The target is a putative paraquat-inducible protein A from Sphingomonadaceae, and the sequence used here may be only one domain of it. The binder is a nanobody, a single antibody domain that reaches its target mainly through three loops, CDR1, CDR2 and CDR3. Residues are numbered straight along each chain, not by an antibody scheme.

Target sequence: MSFPNETLDAAHRHSANHKAELERSEVCGCFFCEKAFAVKDIAEWVDDESGTALCPRCGVDAVIGSASGFPVADAKFIGAMRERWFN

Starting nanobody: QVQLVESGGGLVQAGGSLRLSCAASGSTSSTYLMGWYRQAPGKQRELVAAISIFGIILYADSVKGRFTISRDNAKNTVYLQMNSLKPGDTAVYYCNLRSRYGYYRDDYWGQGTQVTVSS

Co-folded model of the target and the binder:
């Protein structure tokens, strides 16, 4: 079952300039390596306007936090994001 | 700015092998993802393989088991070993690098190297 492109595009907008949102998130997901982790595990941030996380497992700036409202720990959702943005 | 120099393309018989290299120069200390795309005449550019700074790899289904991507972080160089080549692999192969940036992501692209697989 695939997700609508509009949903995947909306979620992608939460992958940058999102430090405050990630700090409110119970779990973060990476849509390149498909791993989940806590915000405290994030070691490197792009020094942009609001902060953009680098995934602590793969180093790609493909992180979305659960405070975005998207199901970032759901393997089907994260897989669909990977397919749309990295295929 | 980042500059990408591809090498290793050419003409090869079906079943043969080629190894592509892509060396990145310039301000490359913040690179996140390097990879290879290809574009055949009349077709859209498609991902072949990508490798993250920590070595996590993604392959297109059409090349799994035949192509191997690797990265030398000290040299900022990515390699694509292409084995068991088929005529359908004929394309211009482009190196791609996604770099760290201030407010927005940037992609860098090489000029491309031709791979031609004859039957």
């Amino acid at each position: 079952m695939s997700f609508p492109n509009e949903t995947l595009d909306a979620a992608h907008r939460h992958s940058a300039n999102h430090k405050a949102e990630l700090e409110r998130s119970e779990v973060c997901g990476c849509f390149f390596c498909e791993k989940a982790f806590a915000v405290k595990d994030i070691a490197e941030w792009v020094d942009d306007e609001s902060g953009t996380a680098l995934c602590p497992r793969c180093g790609v700036d493909a992180v979305i936090g659960s405070a975005s409202g998207f199901p970032v720990a759901d393997a089907k959702f994260i897989g669909a994001m990977r397919e749309r943005w990295f295929n | 700015q980042v500059q990408l120099v591809e090498s290793g393309g050419g003409l090869v018989q079906a079943g043969g092998s080629l190894r592509l290299s892509c060396a990145a120069s310039g301000s490359t200390s913040s690179t996140y993802l390097m990879g290879w795309y290809r574009q055949a005449p009349g077709k859209q550019r498609e991902l072949v393989a990508a490798i993250s700074i920590f070595g996590i790899i993604l392959y297109a289904d059409s090349v799994k088991g035949r192509f191997t991507i690797s990265r030398d972080n000290a040299k900022n160089t990515v390699y694509l070993q292409m084995n068991s080549l088929k005529p359908g692999d004929t394309a211009v192969y482009y190196c791609n690098l996604r770099s760290r940036y201030g407010y927005y992501r940037d992609d860098y692209w090489g000029q491309g190297t031709q791979v031609t697989v004859s039957s």

The site on the target is mostly loop, with a few helical residues (H12, R82 and W85) at its edges. It mixes three kinds of surface. There is a nonpolar part that includes F32, V60 and F86, a cysteine-containing loop running from L54 through C58 to G59, and an acidic part with D47, D48 and D61. In the starting pose, the binder's CDR2 covers the cysteine loop and F32, its CDR1 reaches L54, F32 and F86, and its CDR3 faces the acidic side. No experiment stands behind what follows: the structures are computed models, and every effect on binding is a prediction.

Each round makes one or more substitutions in the best design so far, called the baseline, and asks how the result compares.

Q: The first round changes one CDR1 residue, Y32Q. Does a polar side chain serve better here than an aromatic one?

A: Yes, with a large predicted gain, and Q32 joins the baseline. Y32 packs against the target's L54. Q32 instead packs on V60 and D61 and hydrogen-bonds to D61. Elsewhere, the binder's R100 picks up a salt bridge with D48 and packing on D61, while I53 lets go of G59. A likely reason is that glutamine can offer a polar partner to the acidic D61.

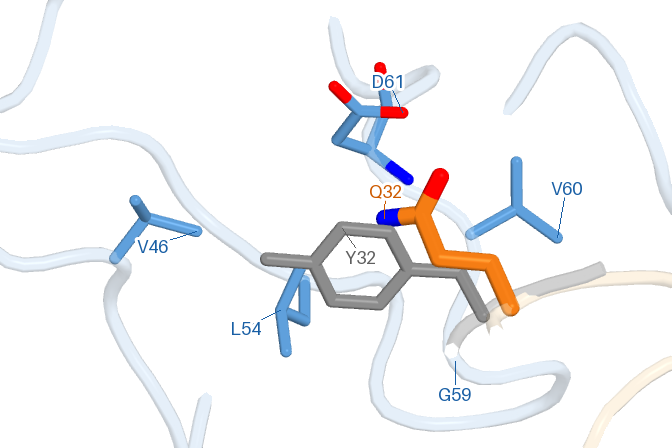
Close-up of Y32Q, with the old side chain in gray, the new one in orange and target residues V46, L54, G59, V60 and D61 in blue. These views use one predicted model apiece and draw its polar contacts as dashes; only those that persist from model to model count as bonds in the text.

Q: Next come three CDR2 substitutions at once: S52I, F54W and I56L. Can this loop take bulkier or reshaped nonpolar side chains?

A: The combination is predicted to be strongly deleterious, and the baseline stays put. In the baseline, S52 hydrogen-bonds to the backbone of C58, F54 packs along P56, R57, C58 and G59, and I56 rests on C58. The model finds no reliable placement for the variant, so there are no new contacts to compare. Isoleucine cannot replace serine's hydrogen bond, which may contribute, but the three changes cannot be told apart.

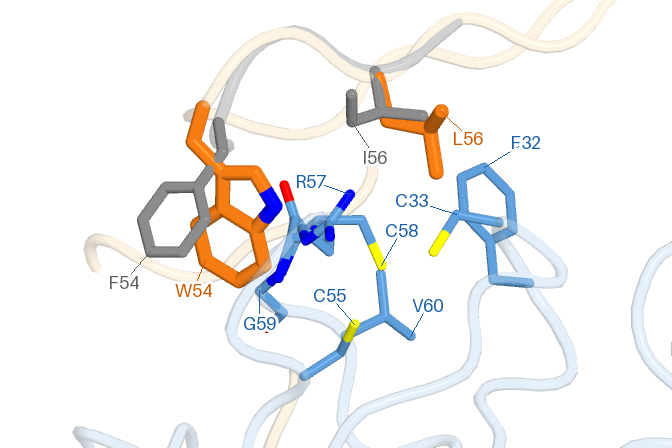
Close-up of F54W and I56L, with the variant laid onto the earlier design's pose, beside target residues F32, C33, C55, R57, C58, G59 and V60.

Q: Two more CDR2 positions change together in I56P and L58R. What does a proline plus a positive charge do?

A: The pair is predicted to be neutral, so the baseline is unchanged. P56 keeps the packing on C58 and adds C33. R58 still packs on F32 and R82, as L58 does, and gains a salt bridge with E83 and a hydrogen bond to the backbone of F86. It also sits close to R82, which carries the same charge, and S52 loses its hydrogen bond to C58. The new attractions and the new costs may roughly cancel.

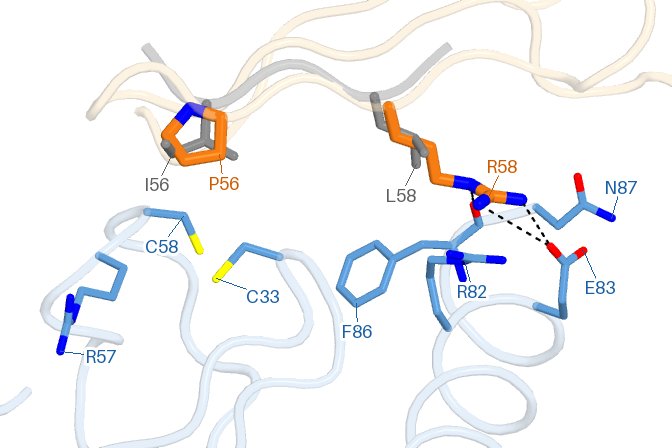
Close-up of L58R and I56P, with target residues C33, R57, C58, R82, E83, F86 and N87.

Q: A50E and L58F alter the two ends of CDR2. Does the interface accept an acid at one end and an aromatic ring at the other?

A: A large predicted loss follows, and neither change is kept. A50 packs on F32, and L58 packs on F32 and R82; the variant has no dependable pose to set against them. Putting a charged glutamate where a small nonpolar residue meets F32 is a plausible problem, though this round cannot separate it from L58F.

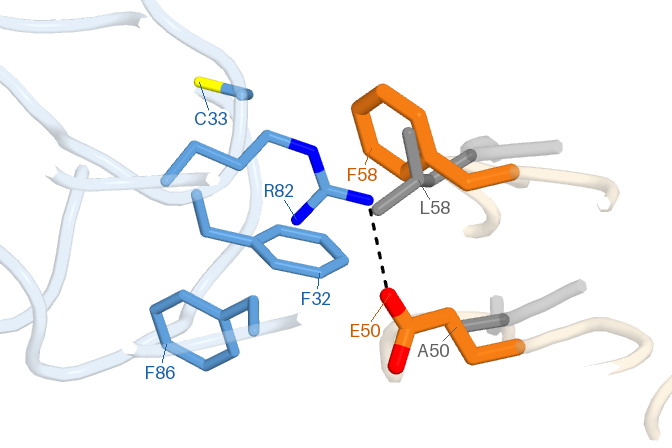
Close-up of L58F and A50E, with target residues F32, C33, R82 and F86.

Q: I56V trims a single CDR2 side chain slightly. Does so small a change register?

A: It does, as a predicted gain, and V56 enters the baseline. I56 packs on C58, while V56 packs on both C58 and F32. There are losses elsewhere: R100 no longer packs on D61, and Y103 gives up a hydrogen bond to the backbone of E49. The slightly smaller nonpolar side chain may simply fit better between C58 and F32.

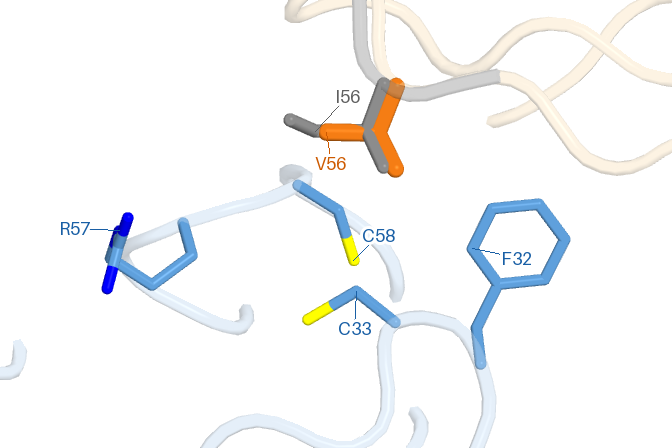
Close-up of I56V, with target residues F32, C33, R57 and C58.

Q: S52K, F54D and L58E place three charged residues in CDR2. Can this loop work through charge instead?

A: The prediction is strongly deleterious, and the baseline holds. The round replaces S52, with its hydrogen bond to the backbone of C58, F54, with its packing across P56 to G59, and L58, with its packing on F32 and R82. No trustworthy pose emerges. Charged side chains are probably a poor trade for the nonpolar contacts of F54 and L58, but the share of each change is unknown.

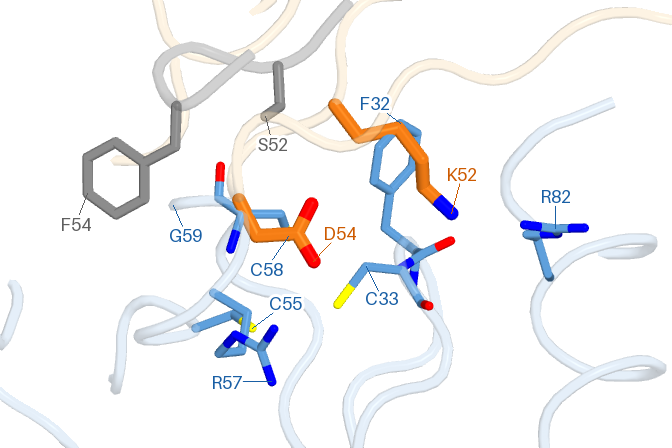
Close-up of F54D and S52K, with the variant laid onto the earlier design's pose, beside target residues F32, C33, C55, R57, C58, G59 and R82.

Q: Attention moves to CDR3 with R100Q and G102R, which remove one positive charge and add another nearby. Does it matter where the charge sits?

A: The pair brings a predicted loss and is dropped. R100 packs on V46, forms salt bridges with D48 and D61, and hydrogen-bonds to T52. Q100 keeps only packing, on V46 and D61. G102 merely grazes V46 and D48, and R102 finds no lasting contact. Glutamine is uncharged and cannot form those salt bridges, which is the likeliest reason, although both positions changed.

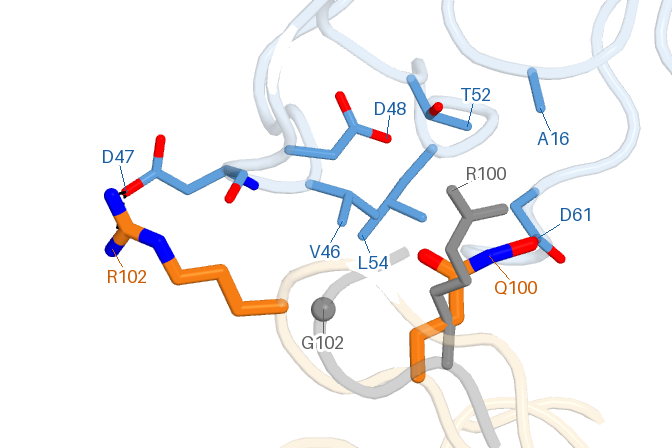
Close-up of R100Q and G102R, with target residues A16, V46, D47, D48, T52, L54 and D61.

Q: F54Y adds a hydroxyl group to a CDR2 ring, while R105Q removes a charge from CDR3. How does the pair fare?

A: It is predicted to be deleterious, so both original residues remain. F54 packs on P56, R57, C58 and G59; Y54 keeps only C58 and G59 and gains a hydrogen bond to E44. R105 has light contact with H12 and D61, and Q105 has none that lasts. R100 also loses its salt bridge with D48. The new hydrogen bond may not repay the lost packing and charge pairing, but the two substitutions are not separated.

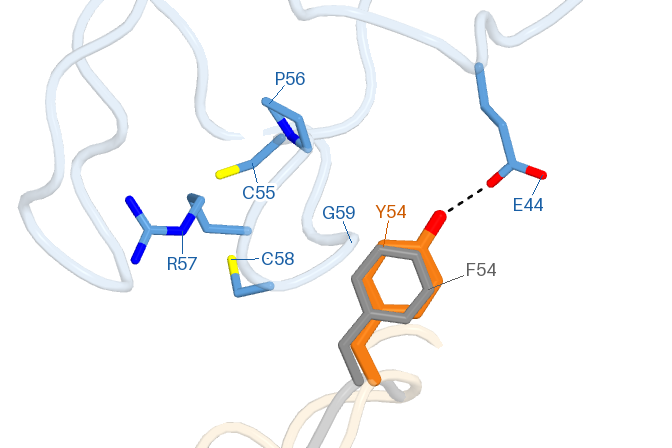
Close-up of F54Y, with target residues E44, C55, P56, R57, C58 and G59.

Q: L33A shortens a CDR1 side chain, while Y103W and R105V change CDR3. What becomes of the interface?

A: The loss is predicted to be large, and the baseline stands. L33 packs on F32, V60 and F86, whereas A33 reaches only F32. Y103 and R105 touch the target lightly to begin with, and W103 and V105 hold no steady contact. The whole pose shifts, and V56 comes away from F32. Alanine's small side chain covers less nonpolar surface, a reasonable partial explanation for a combined result.

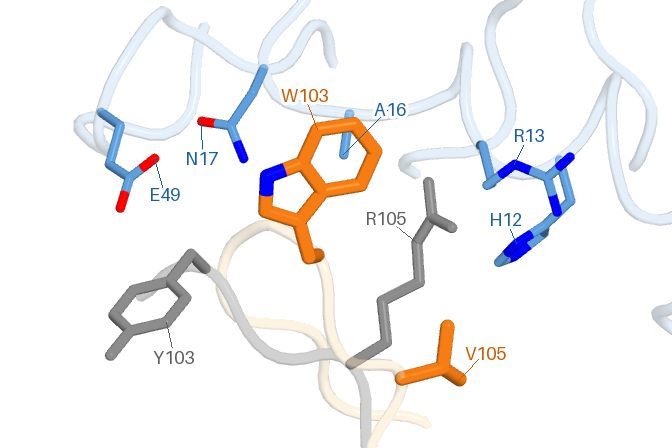
Close-up of Y103W and R105V, with the old binder laid onto the new pose, beside target residues H12, R13, A16, N17 and E49.

Q: A50F puts a large aromatic residue at the start of CDR2, and G102R returns in CDR3. Is there room for both?

A: This round yields a predicted gain, and both substitutions join the baseline. A50 packs on F32 alone, while F50 packs on F32 and F86. R102 only brushes V46, D47 and D48, much as G102 does with V46 and D48. Y37 gains a hydrogen bond to the backbone of N87, and R100 packs on D61 again. The larger nonpolar ring plausibly suits two target phenylalanines, but so far its effect is mixed with that of G102R.

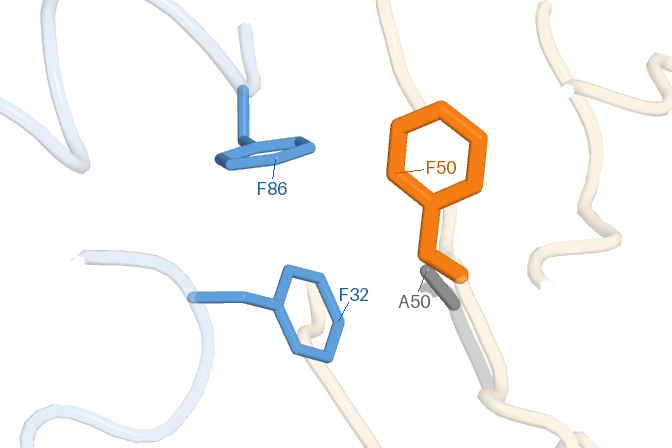
Close-up of A50F, with target residues F32 and F86.

Q: F50A reverses half of that change and leaves R102 in place. How much rests on the ring?

A: Removing it is predicted to be deleterious, so F50 stays. A50 keeps F32 but loses F86, and Y37 loses its hydrogen bond to N87. Q32 gains packing on V60 and D61 and a hydrogen bond to the backbone of D61, yet the prediction still falls. This isolates F50 as helpful when R102 is present, probably through its larger nonpolar surface.

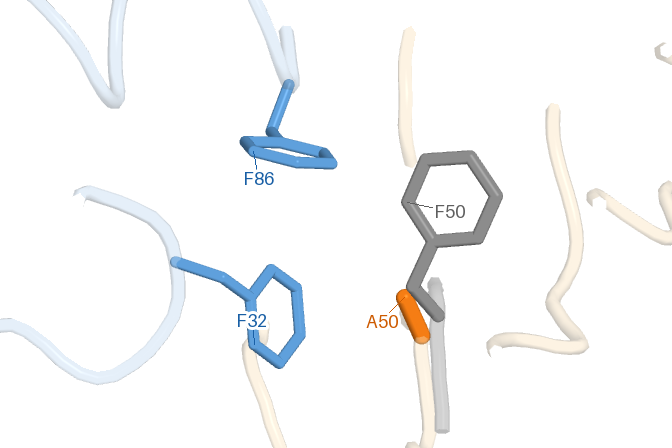
Close-up of F50A, with target residues F32 and F86.

Q: L33V trims CDR1, and R100F swaps a CDR3 charge for a ring. Can nonpolar packing stand in for the arginine?

A: The model predicts a large loss, and the baseline is kept. V33 holds F32 and V60 but drops F86. F100 packs on V46, L54 and D61, one more residue than R100 reaches in this baseline, so a shortage of packing there does not explain the result. Phenylalanine has no charge to offer the nearby aspartates, which may matter more, though L33V could share the blame.

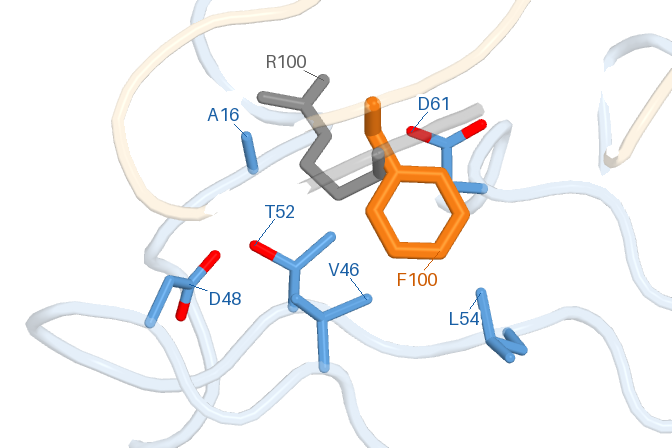
Close-up of R100F, with target residues A16, V46, D48, T52, L54 and D61.

Q: L58R is back, this time alone. What does the arginine do at the end of CDR2 without a partner?

A: On its own it is a predicted loss, and L58 remains. L58 packs on F32 and R82. R58 gains a salt bridge with E83 and a hydrogen bond to the backbone of F86, but it loses F32 and sits near the like-charged R82. Y37 also loses its bond to N87, and F50 its packing on F86. Repulsion from R82 and the lost nonpolar contact probably outweigh the new polar ones.

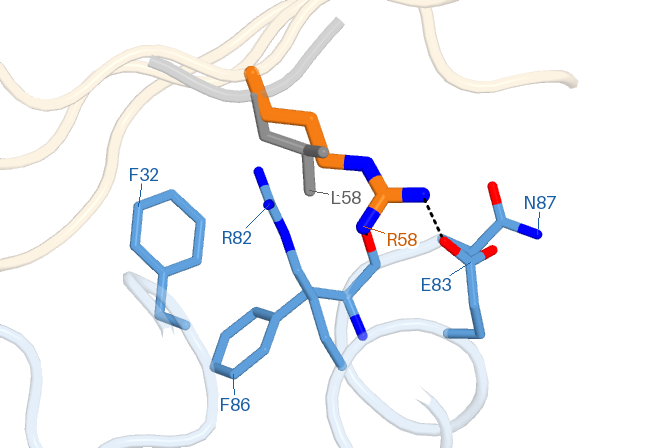
Close-up of L58R, with target residues F32, R82, E83, F86 and N87.

Q: I53T makes a CDR2 residue more polar. Does the position need its nonpolar side chain?

A: Apparently not: the change is predicted to be neutral, and the baseline keeps I53. I53 only skims C58 and G59, and T53 only skims C58. Elsewhere, Q32 gains packing on V60 and D61, R102 gains a salt bridge with D47, and F50 loses F86. With so little contact at position 53, a small effect is unsurprising.

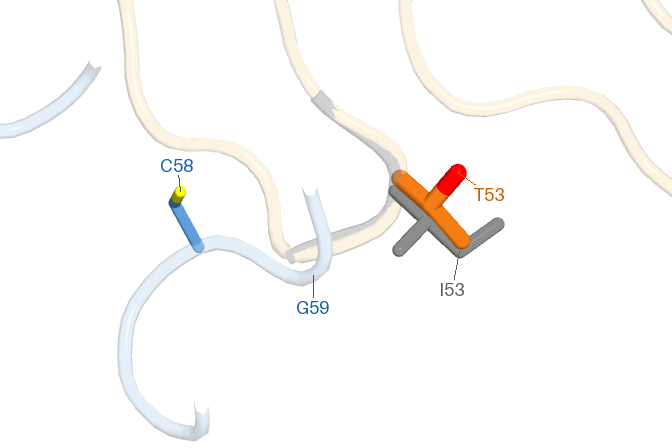
Close-up of I53T, with target residues C58 and G59.

Q: R102H tries a different side chain in CDR3, facing the acidic residues. Is histidine an improvement on arginine?

A: Neither better nor worse, by the prediction, so R102 stays. R102 lightly touches V46, D47 and D48, while H102 packs on D47 and hydrogen-bonds to its backbone. Q32 gains contacts with V60 and D61, but F50 gives up F86. The local gain may be offset by that loss.

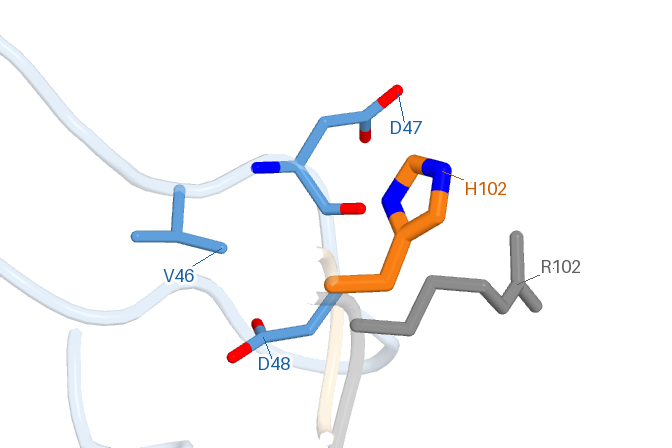
Close-up of R102H, with target residues V46, D47 and D48.

Q: S52N and L58G change CDR2 again, one to a larger polar residue and the other to no side chain at all. Can the loop absorb this?

A: The pair is predicted to be strongly deleterious and goes no further. S52 has its hydrogen bond to the backbone of C58, and L58 its packing on F32 and R82, but the variant settles into no dependable pose. Glycine has no side chain to replace leucine's packing, a likely contributor. The effect of S52N alone remains unknown.

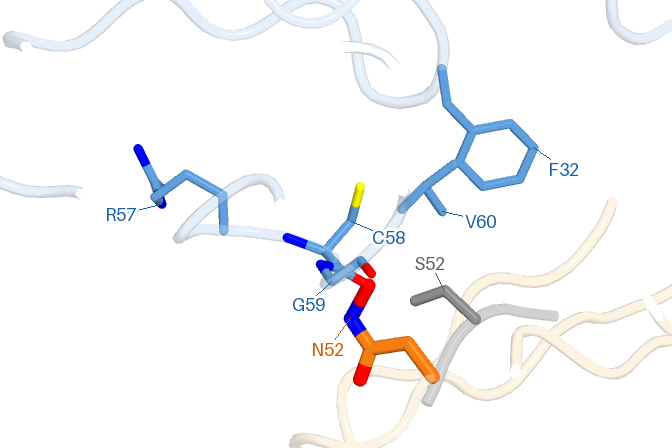
Close-up of S52N, with target residues F32, R57, C58, G59 and V60.

Q: L33I exchanges one nonpolar CDR1 residue for another of the same size. Does the branching matter?

A: The prediction is no real change, and L33 is retained. Both side chains pack on F32, V60 and F86. Q32 gains packing on V60 and D61, and S52 on F32, without lifting the overall result. Equal size and similar polarity probably explain the tie.

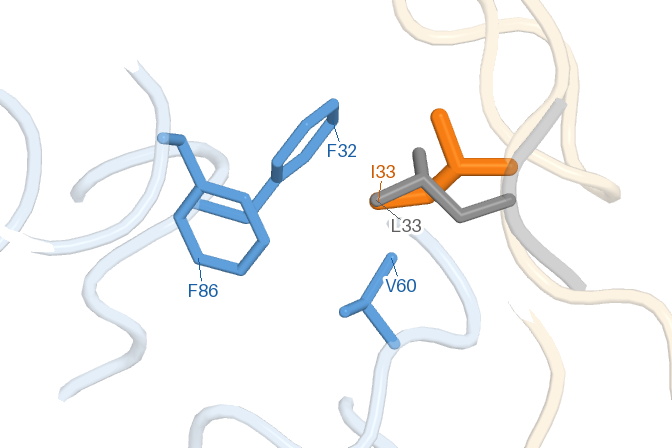
Close-up of L33I, with target residues F32, V60 and F86.

Q: S52D, R100G and Y103H span CDR2 and CDR3. What happens when three positions change character together?

A: A large predicted loss, leaving the baseline as it was. The round removes S52's hydrogen bond to the backbone of C58, R100's packing on V46 and D61, and Y103's packing on E49, and no credible pose takes their place. Glycine offers neither charge nor side-chain packing at position 100, which may be part of the cause. The individual effects cannot be assigned.

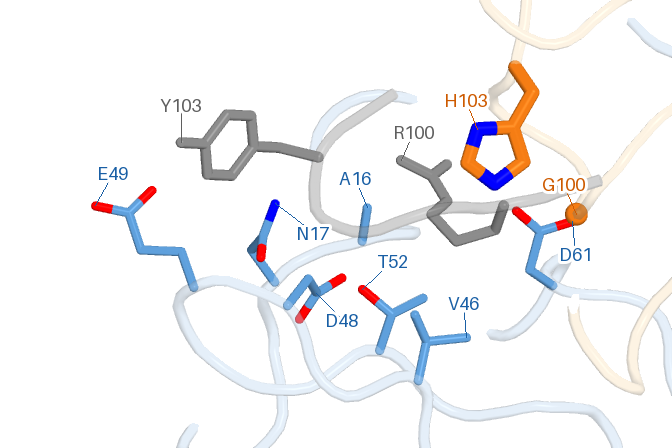
Close-up of R100G and Y103H, with the variant laid onto the earlier design's pose, beside target residues A16, N17, V46, D48, E49, T52 and D61.

Q: F54L changes CDR2, while Y103S and D107E change CDR3. Does replacing two aromatic residues cost anything?

A: On balance it does not: the trio gives a predicted gain and becomes the new baseline. F54 packs on C58 and G59, and L54 packs on those two plus R57. S103 only grazes D48, where Y103 packs on E49, and position 107 has no steady contact before or after. Q32 gains packing on V60 and D61 and a hydrogen bond to D61, while F50 loses F86. Leucine keeps position 54 nonpolar, which fits the result, but the gain belongs to the set.

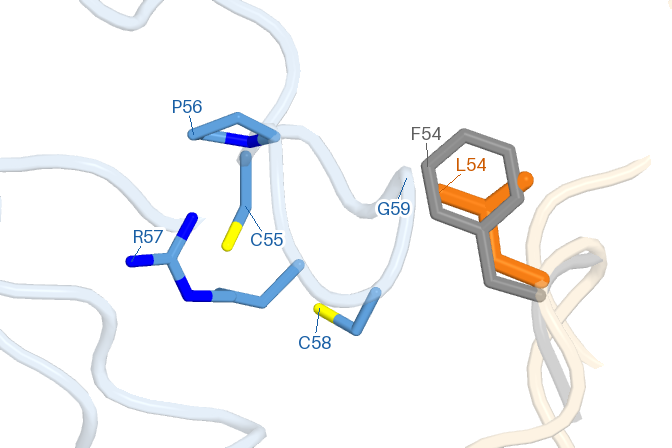
Close-up of F54L, with target residues C55, P56, R57, C58 and G59.

That last baseline is the best design overall, with a large predicted gain over the start. It carries Y32Q, A50F, F54L, I56V, G102R, Y103S and D107E.

Final nanobody: QVQLVESGGGLVQAGGSLRLSCAASGSTSSTQLMGWYRQAPGKQRELVAFISILGVILYADSVKGRFTISRDNAKNTVYLQMNSLKPGDTAVYYCNLRSRYRSYRDEYWGQGTQVTVSS

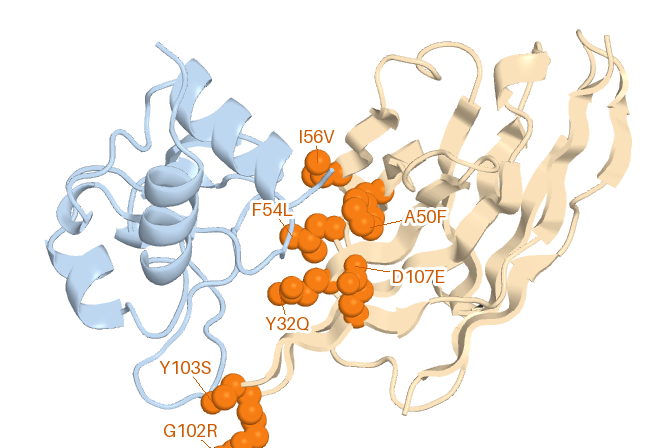
The whole final complex, with the target in pale blue, the binder in pale orange and the side chains that differ from the start as orange spheres.

What does this target want from a binder? The predictions favor a nonpolar center flanked by well-placed polar and charged groups. At position 33, leucine and isoleucine serve equally well against F32, V60 and F86, while alanine and valine appear only in losing combinations. Position 50 favors phenylalanine over alanine. Position 54 favors a nonpolar side chain over the cysteine loop, with leucine in the best design; tyrosine, tryptophan and aspartate all sit in losing sets. Valine is the best choice seen at 56. Leucine is the safest at 58, where arginine alone is a predicted loss near R82.

Around that center, glutamine at 32 suits D61, and serine at 52 pairs with the backbone of C58. Every round that replaces S52 loses heavily, though never with that change alone. Arginine at 100 can meet D48 and D61, and glutamine, phenylalanine and glycine there all come with losses, again in combinations. Keeping R105 is a more tentative lesson of the same kind; in the final model it pairs with D61. Positions 53 and 102 look forgiving. The main things to avoid are acidic residues in the nonpolar parts of CDR2, a positive charge beside R82, and the loss of the positive charge that faces the target's aspartates.